Edits to a minibinder against a Fis family transcriptional regulator

The target was a Fis family transcriptional regulator from Lachnospiraceae, possibly a single domain of it: MKGKHHIIVETKKIKYEFDVKRNITVIRGDSATGKTTLIELLSQYARFSERTGIRVDSDVPCLVYADGLVSWQESLSATKDSIVFIDEDFDFIKTKEFASVIKGSSNYYVLITRDYLKNLPYSINEVYGIRNSGRFNYPQQIYNEFYPLYAKRYY

The starting design was a 72-residue minibinder: DPASRVLFYVAIGLNKAEARKQLRREFPDDFPSDADLDRSFDRWFDLAKGSGLRPAYYDKAEAAEVRRRARQ

At the site, a binder strand running from L53 to Y57 paired with a target strand through backbone hydrogen bonds to C62 and V64. Just before it, binder G50 and G52 bonded to the backbone of the target loop spanning A66 to V70. Binder L47 rested near the target helix that carries E74 and A78, while binder D1 and K60 touched target K80 and E50, respectively. All structures and outcomes described here were predicted by computation, and none was measured in an experiment.

Round 1 made the edit R54G, which was predicted to destabilize the complex greatly. In the binder strand, R54 had formed a backbone hydrogen bond with target V64 and had also bonded to the backbone of target D67. With glycine, the binder could not be placed reliably. Losing the side chain and making the strand more flexible may both have contributed.

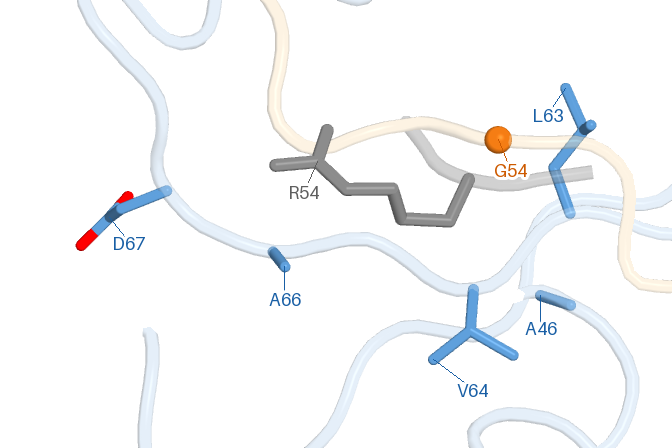
R54G, with the old side chain in gray, the new residue in orange and target A46, V64 and D67 in blue. Dashes in these pictures mark polar contacts in a single prediction; a bond that most other predictions lack is treated as absent in the text.

In round 2, L47M reduced predicted binding. From the binder's third helix, leucine had lain against target V70, E74 and A78, whereas methionine reached only E74. A branched side chain may suit this patch better than a flexible, unbranched one. The starting design remained the best design so far.

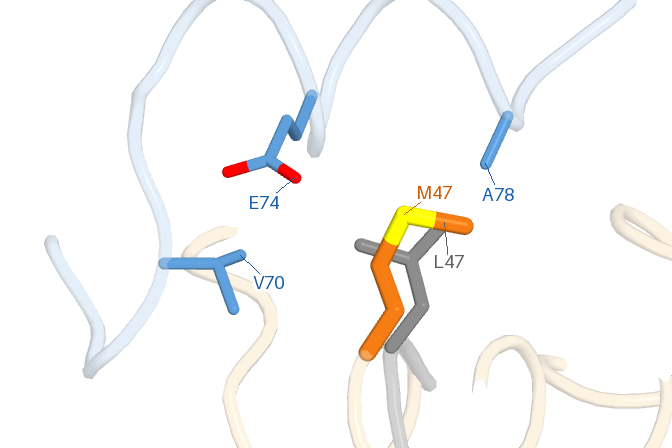
L47M beside target V70, E74 and A78.

Round 3 introduced A56V, and predicted binding was greatly improved. Alanine in the binder strand had touched target L42, C62 and V64. Valine kept these contacts and the backbone bond with C62, and also reached target Y45, A46 and L63. Elsewhere, binder K60 gained a hydrogen bond to target Y45. Valine probably filled a hydrophobic space that alanine had left partly empty, and its branching close to the backbone also favors a strand. A56V was carried forward.

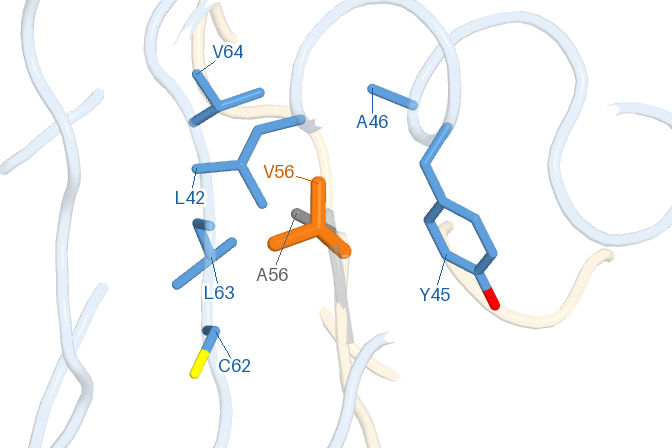
Binder edit A56V among target L42, Y45, A46, C62, L63 and V64.

The edit in round 4, K60I, was predicted to impair binding severely relative to the A56V design. Lysine, in the binder's fourth helix, had supplied the new hydrogen bond to target Y45, while isoleucine only grazed target E50. A shorter, nonpolar side chain cannot replace that bond, which likely accounted for some of the loss.

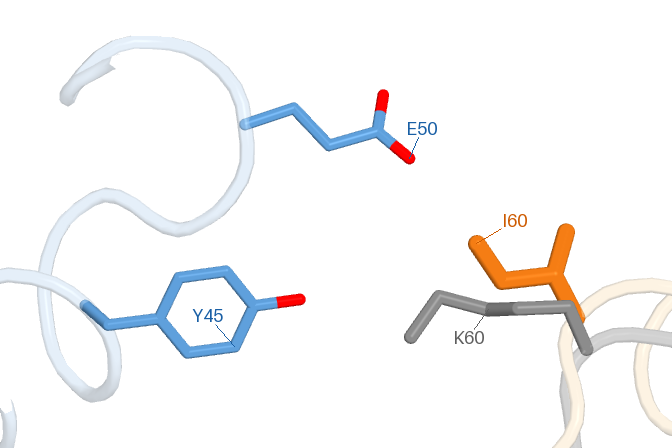
K60I with target Y45 and E50.

Round 5 tried L53W, which was predicted to destabilize the complex substantially. At the start of the binder strand, leucine had nestled between L63 and Y65 of the target strand and target S75, L76 and T79. The tryptophan variant gave no dependable bound arrangement. Its large, rigid ring was probably too bulky for the space between strand and helix.

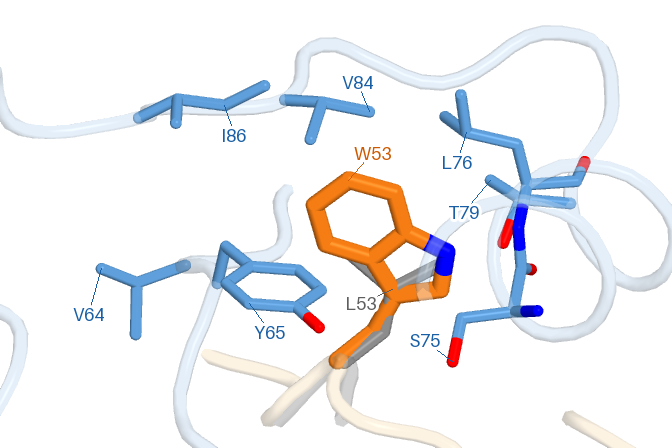
L53W with target Y65, S75, L76, T79 and V84.

With L53D in round 6, predicted binding fell sharply. Again the binder's placement was uncertain, so no new contacts could be assigned. Aspartate is close to leucine in size, but it would bring a charge among target L63, Y65 and L76, where shedding water is likely to be costly. Together, the two variants suggested a need for both moderate size and nonpolar character.

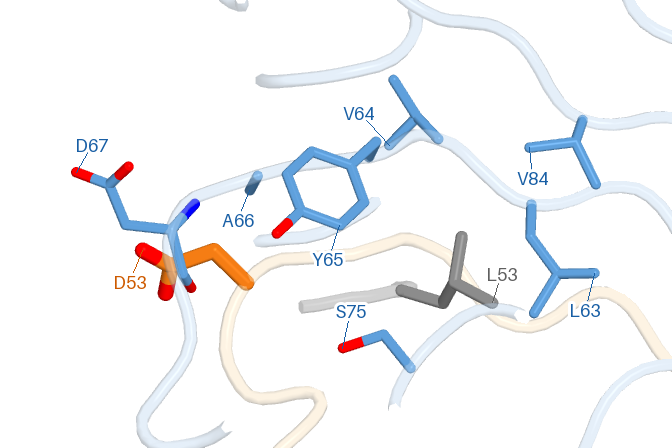
L53D laid onto the earlier design's pose, with target L63, V64, Y65 and S75.

In round 7, G52L was predicted to impair binding greatly. Glycine, in the loop leading into the binder strand, had used its backbone to bond with target A66 and S75. The leucine variant could not be modelled on the target with any certainty. Glycine takes little room and allows backbone angles that other residues resist, and either property may have mattered.

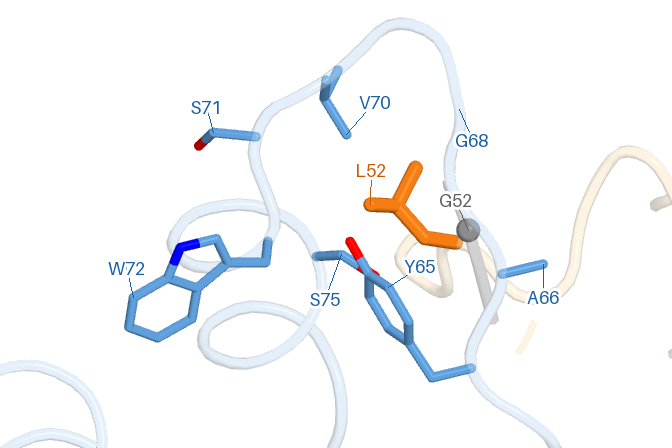
G52L near target Y65, A66, G68, V70 and S75.

Round 8 tested D1W and left predicted binding essentially unchanged. At the binder's N terminus, aspartate had touched target K80, and tryptophan spread across A78 and T79 as well. Chain ends are often mobile and exposed, which may be why the wider contact brought no clear benefit. The edit was not kept.

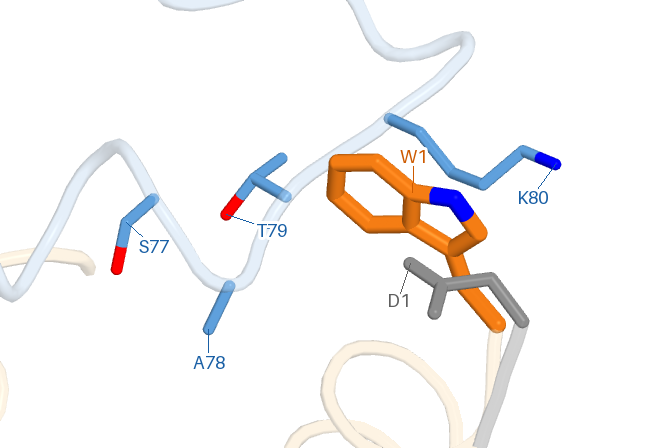
D1W alongside target S77, A78, T79 and K80.

G50V, in round 9, was predicted to destabilize the complex markedly. Glycine at the end of the binder's third helix had made backbone bonds with target L69 and V70. Valine touched both residues but kept only the bond with L69. Although binder A3 gained contact with target A78, binder L47 lost target V70 and A78, and binder K60 lost its bond to target Y45. Making room for valine seems to have disturbed the interface well beyond the edit.

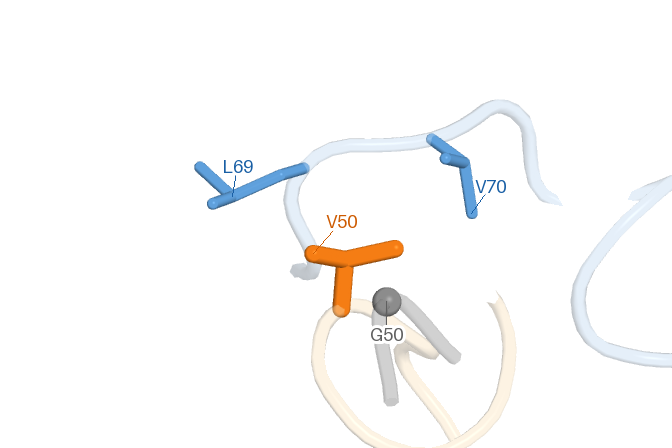
G50V next to target L69 and V70.

Round 10 made the edit P55F, which was predicted to improve binding. Proline in the middle of the binder strand had contacted target L63. Phenylalanine retained that contact and extended to target P61, while binder A3 came against target A78. The ring probably covered more nonpolar surface, and removing proline may also have eased the strand's geometry. The best design so far now carried A56V/P55F.

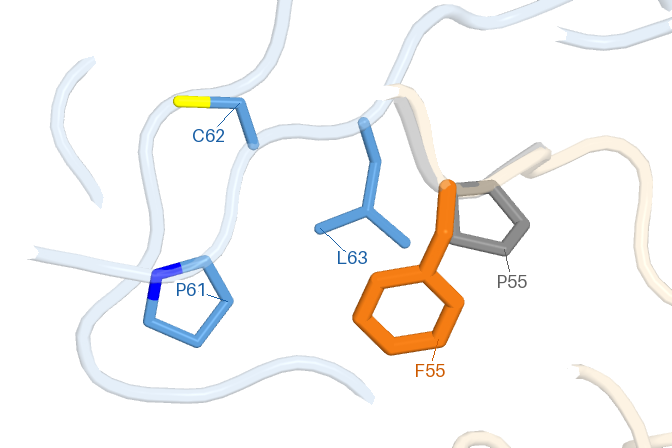
P55F with target P61, C62 and L63.

In round 11, the binder edit V56I left predicted binding about the same as for A56V/P55F. Isoleucine preserved all of valine's contacts, including the backbone bond with target C62, and additionally reached target F85. The pocket apparently had room for another carbon but offered little reward for it. Valine was retained.

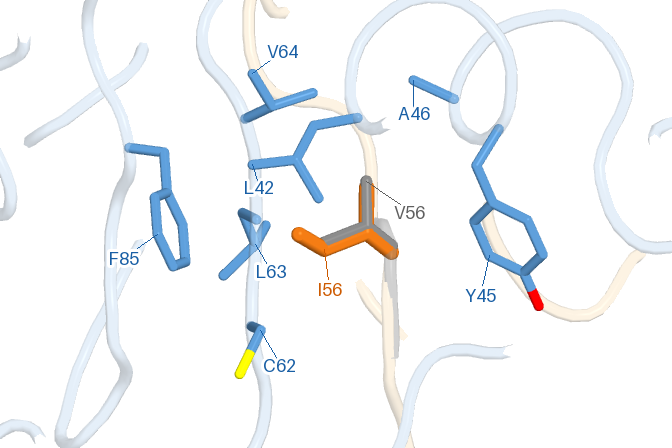
Binder edit V56I among target L42, Y45, A46, V64 and F85.

Round 12 tried L47I, with no appreciable change in predicted binding. Isoleucine in the binder's third helix kept target E74 but gave up V70 and A78, and binder S4 picked up target K80. Methionine had lost the same contacts and fared worse, so those losses alone did not explain the outcomes. Branching or the new S4 contact may have compensated. Leucine stayed.

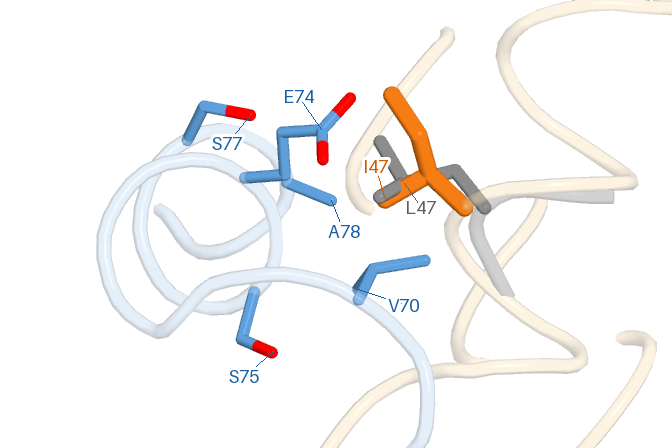
L47I beside target V70, E74, S75 and A78.

The S51N edit of round 13 was predicted to destabilize the complex. Serine, between the binder's G50 and G52, had only brushed target G68, V70 and S75. Asparagine settled against S75, and binder A3 lost its contact with target A78. The larger side chain may have nudged the binder away from a more favorable position.

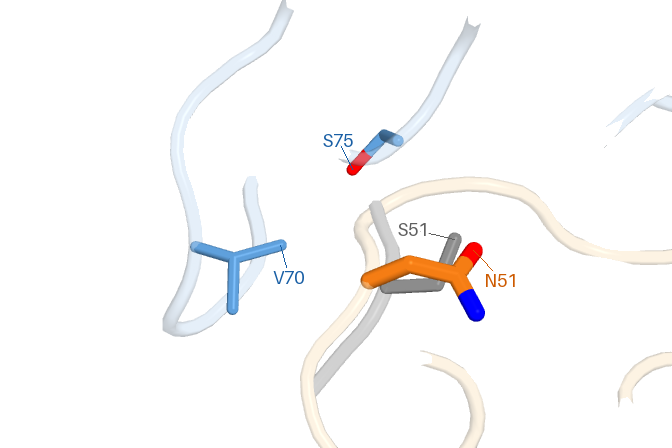
S51N with target V70 and S75.

Round 14 introduced G52V, and predicted binding was greatly reduced. Valine kept the binder loop's backbone bonds to target A66 and S75 and added contacts with target Y65, D67 and G68. The contacts therefore did not explain the loss. Strain from fitting a branched residue into a turn suited to glycine was one possible cause.

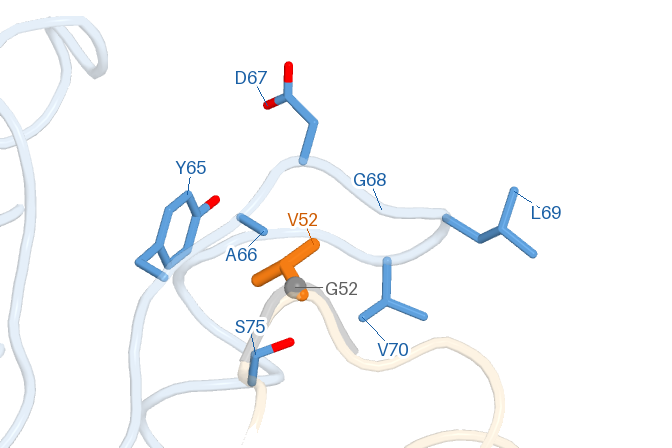
G52V near target Y65, A66, D67, G68 and S75.

In round 15, G52Y was predicted to impair binding severely. Tyrosine lay along target A66, D67 and G68 and kept the backbone bond with A66, but glycine's bond to target S75 was gone. Binder G50 also lost its backbone bond with target V70, suggesting that the ring had displaced the neighboring backbone.

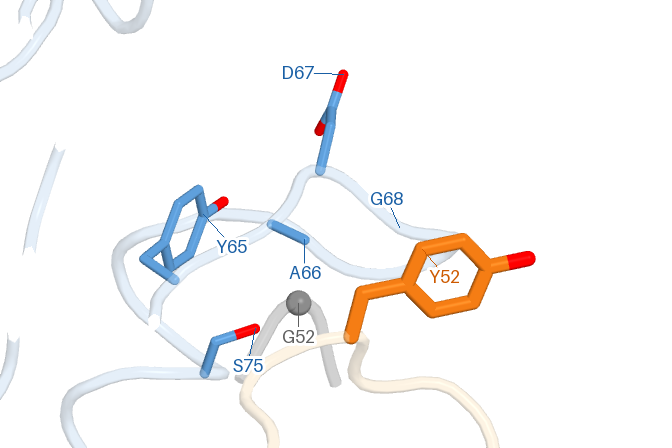
G52Y with target A66, D67, G68 and S75.

Round 16 tested S51Q, which reduced predicted binding. Like asparagine, glutamine rested on target S75, which serine had only skimmed. Target A78 lost binder A3 and met binder L7 instead. The similar outcomes of the two amides suggested that this loop position preferred a small side chain, even one making little contact.

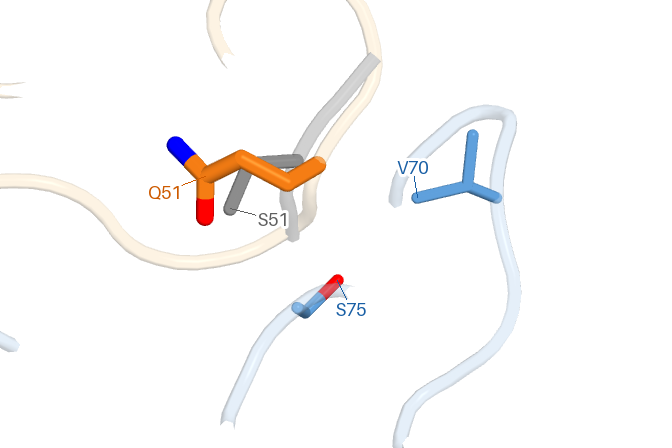
S51Q next to target V70 and S75.

With L7M in round 17, predicted binding was effectively unchanged. Leucine in the binder's first helix had been at the fringe of target L63, A78 and T79, and methionine made fuller contact with A78. That modest gain may have been offset by the cost of ordering a more flexible side chain. The edit was not carried forward.

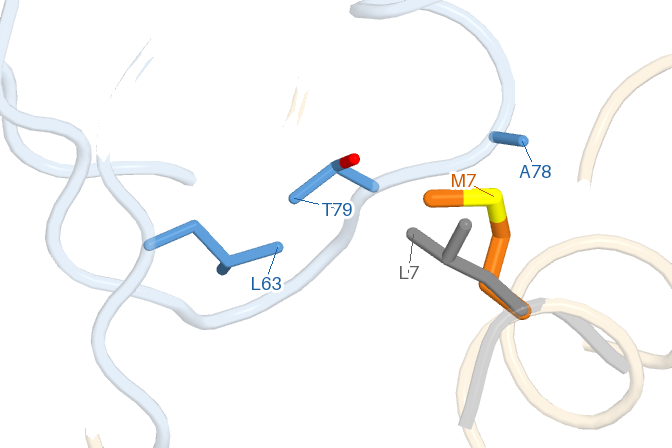
L7M with target L63, A78 and T79.

Round 18 made the edit G52W, which was predicted to destabilize the complex greatly. Tryptophan kept the backbone bond with target A66 and lay across A66, D67, G68 and V70. The bond to target S75 disappeared, as did the contact between binder A3 and target A78. Since valine had kept the S75 bond and still fared badly, a need for glycine's small size or backbone freedom better fitted all the variants here.

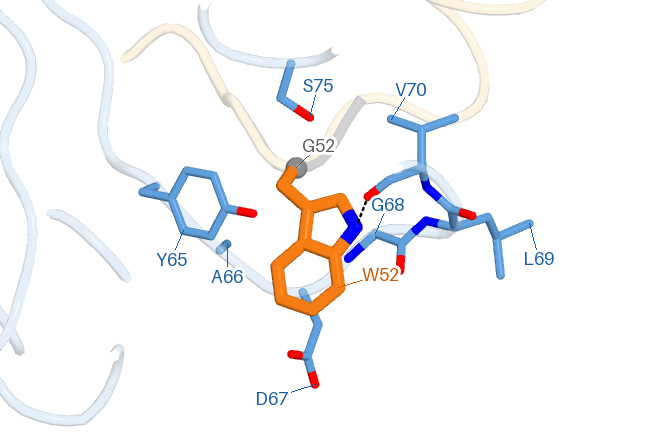
G52W beside target A66, D67, G68, V70 and S75.

In round 19, R54P sharply reduced predicted binding. In the best design so far, this arginine touched target A46 and made a backbone bond with target V64. The proline variant had no trustworthy placement. Proline lacks the amide hydrogen used in strand pairing, so it probably disrupted the pairing itself. Both proline and glycine are poor strand formers, which left open how much the arginine side chain mattered.

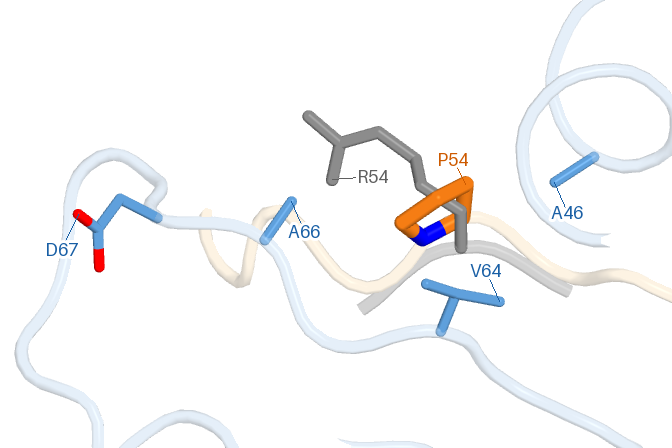
R54P with target A46, V64, A66 and D67.

The best design overall carried A56V/P55F, had a confidently modelled interface and was predicted to bind far better than the starting design: DPASRVLFYVAIGLNKAEARKQLRREFPDDFPSDADLDRSFDRWFDLAKGSGLRFVYYDKAEAAEVRRRARQ

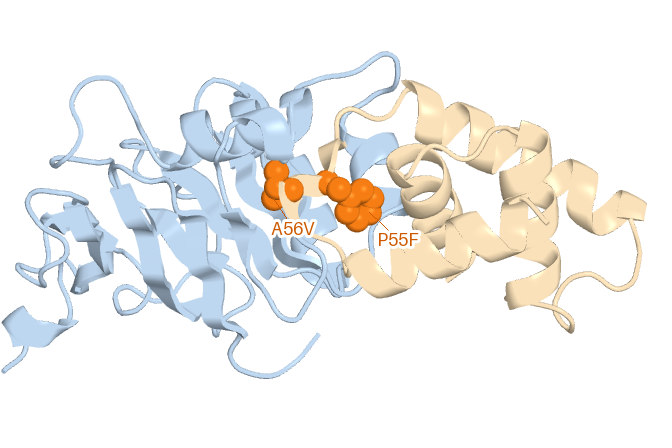
The whole final complex, with the target in pale blue, the binder in pale orange and the side chains that differ from the start as orange spheres.

The predictions favored a binder whose strand, from position 53 to 57, paired with target C62 and V64 and presented well-fitted hydrophobic side chains. Binder position 56 did best with valine or isoleucine against target L42, Y45 and A46, and position 55 benefited from phenylalanine over target P61 and L63. Position 53 favored leucine over a bulky ring or a charge, and position 54 favored arginine over glycine or proline. Binder Y57 also bonded to target S58 and C62, but was never varied.

Outside the strand, the predictions favored glycine at binder positions 50 and 52, where the backbone bonded to the target loop, with a small serine between them. They also favored leucine or isoleucine at binder position 47 and a lysine at position 60 able to reach target Y45. Extra contact from binder positions 1 and 7 brought no clear predicted gain. The changes to avoid were those that weakened the strand, misfitted the L53 pocket, removed the K60 hydrogen bond or added bulk at positions 50 to 52, even when the larger side chain touched more of the target.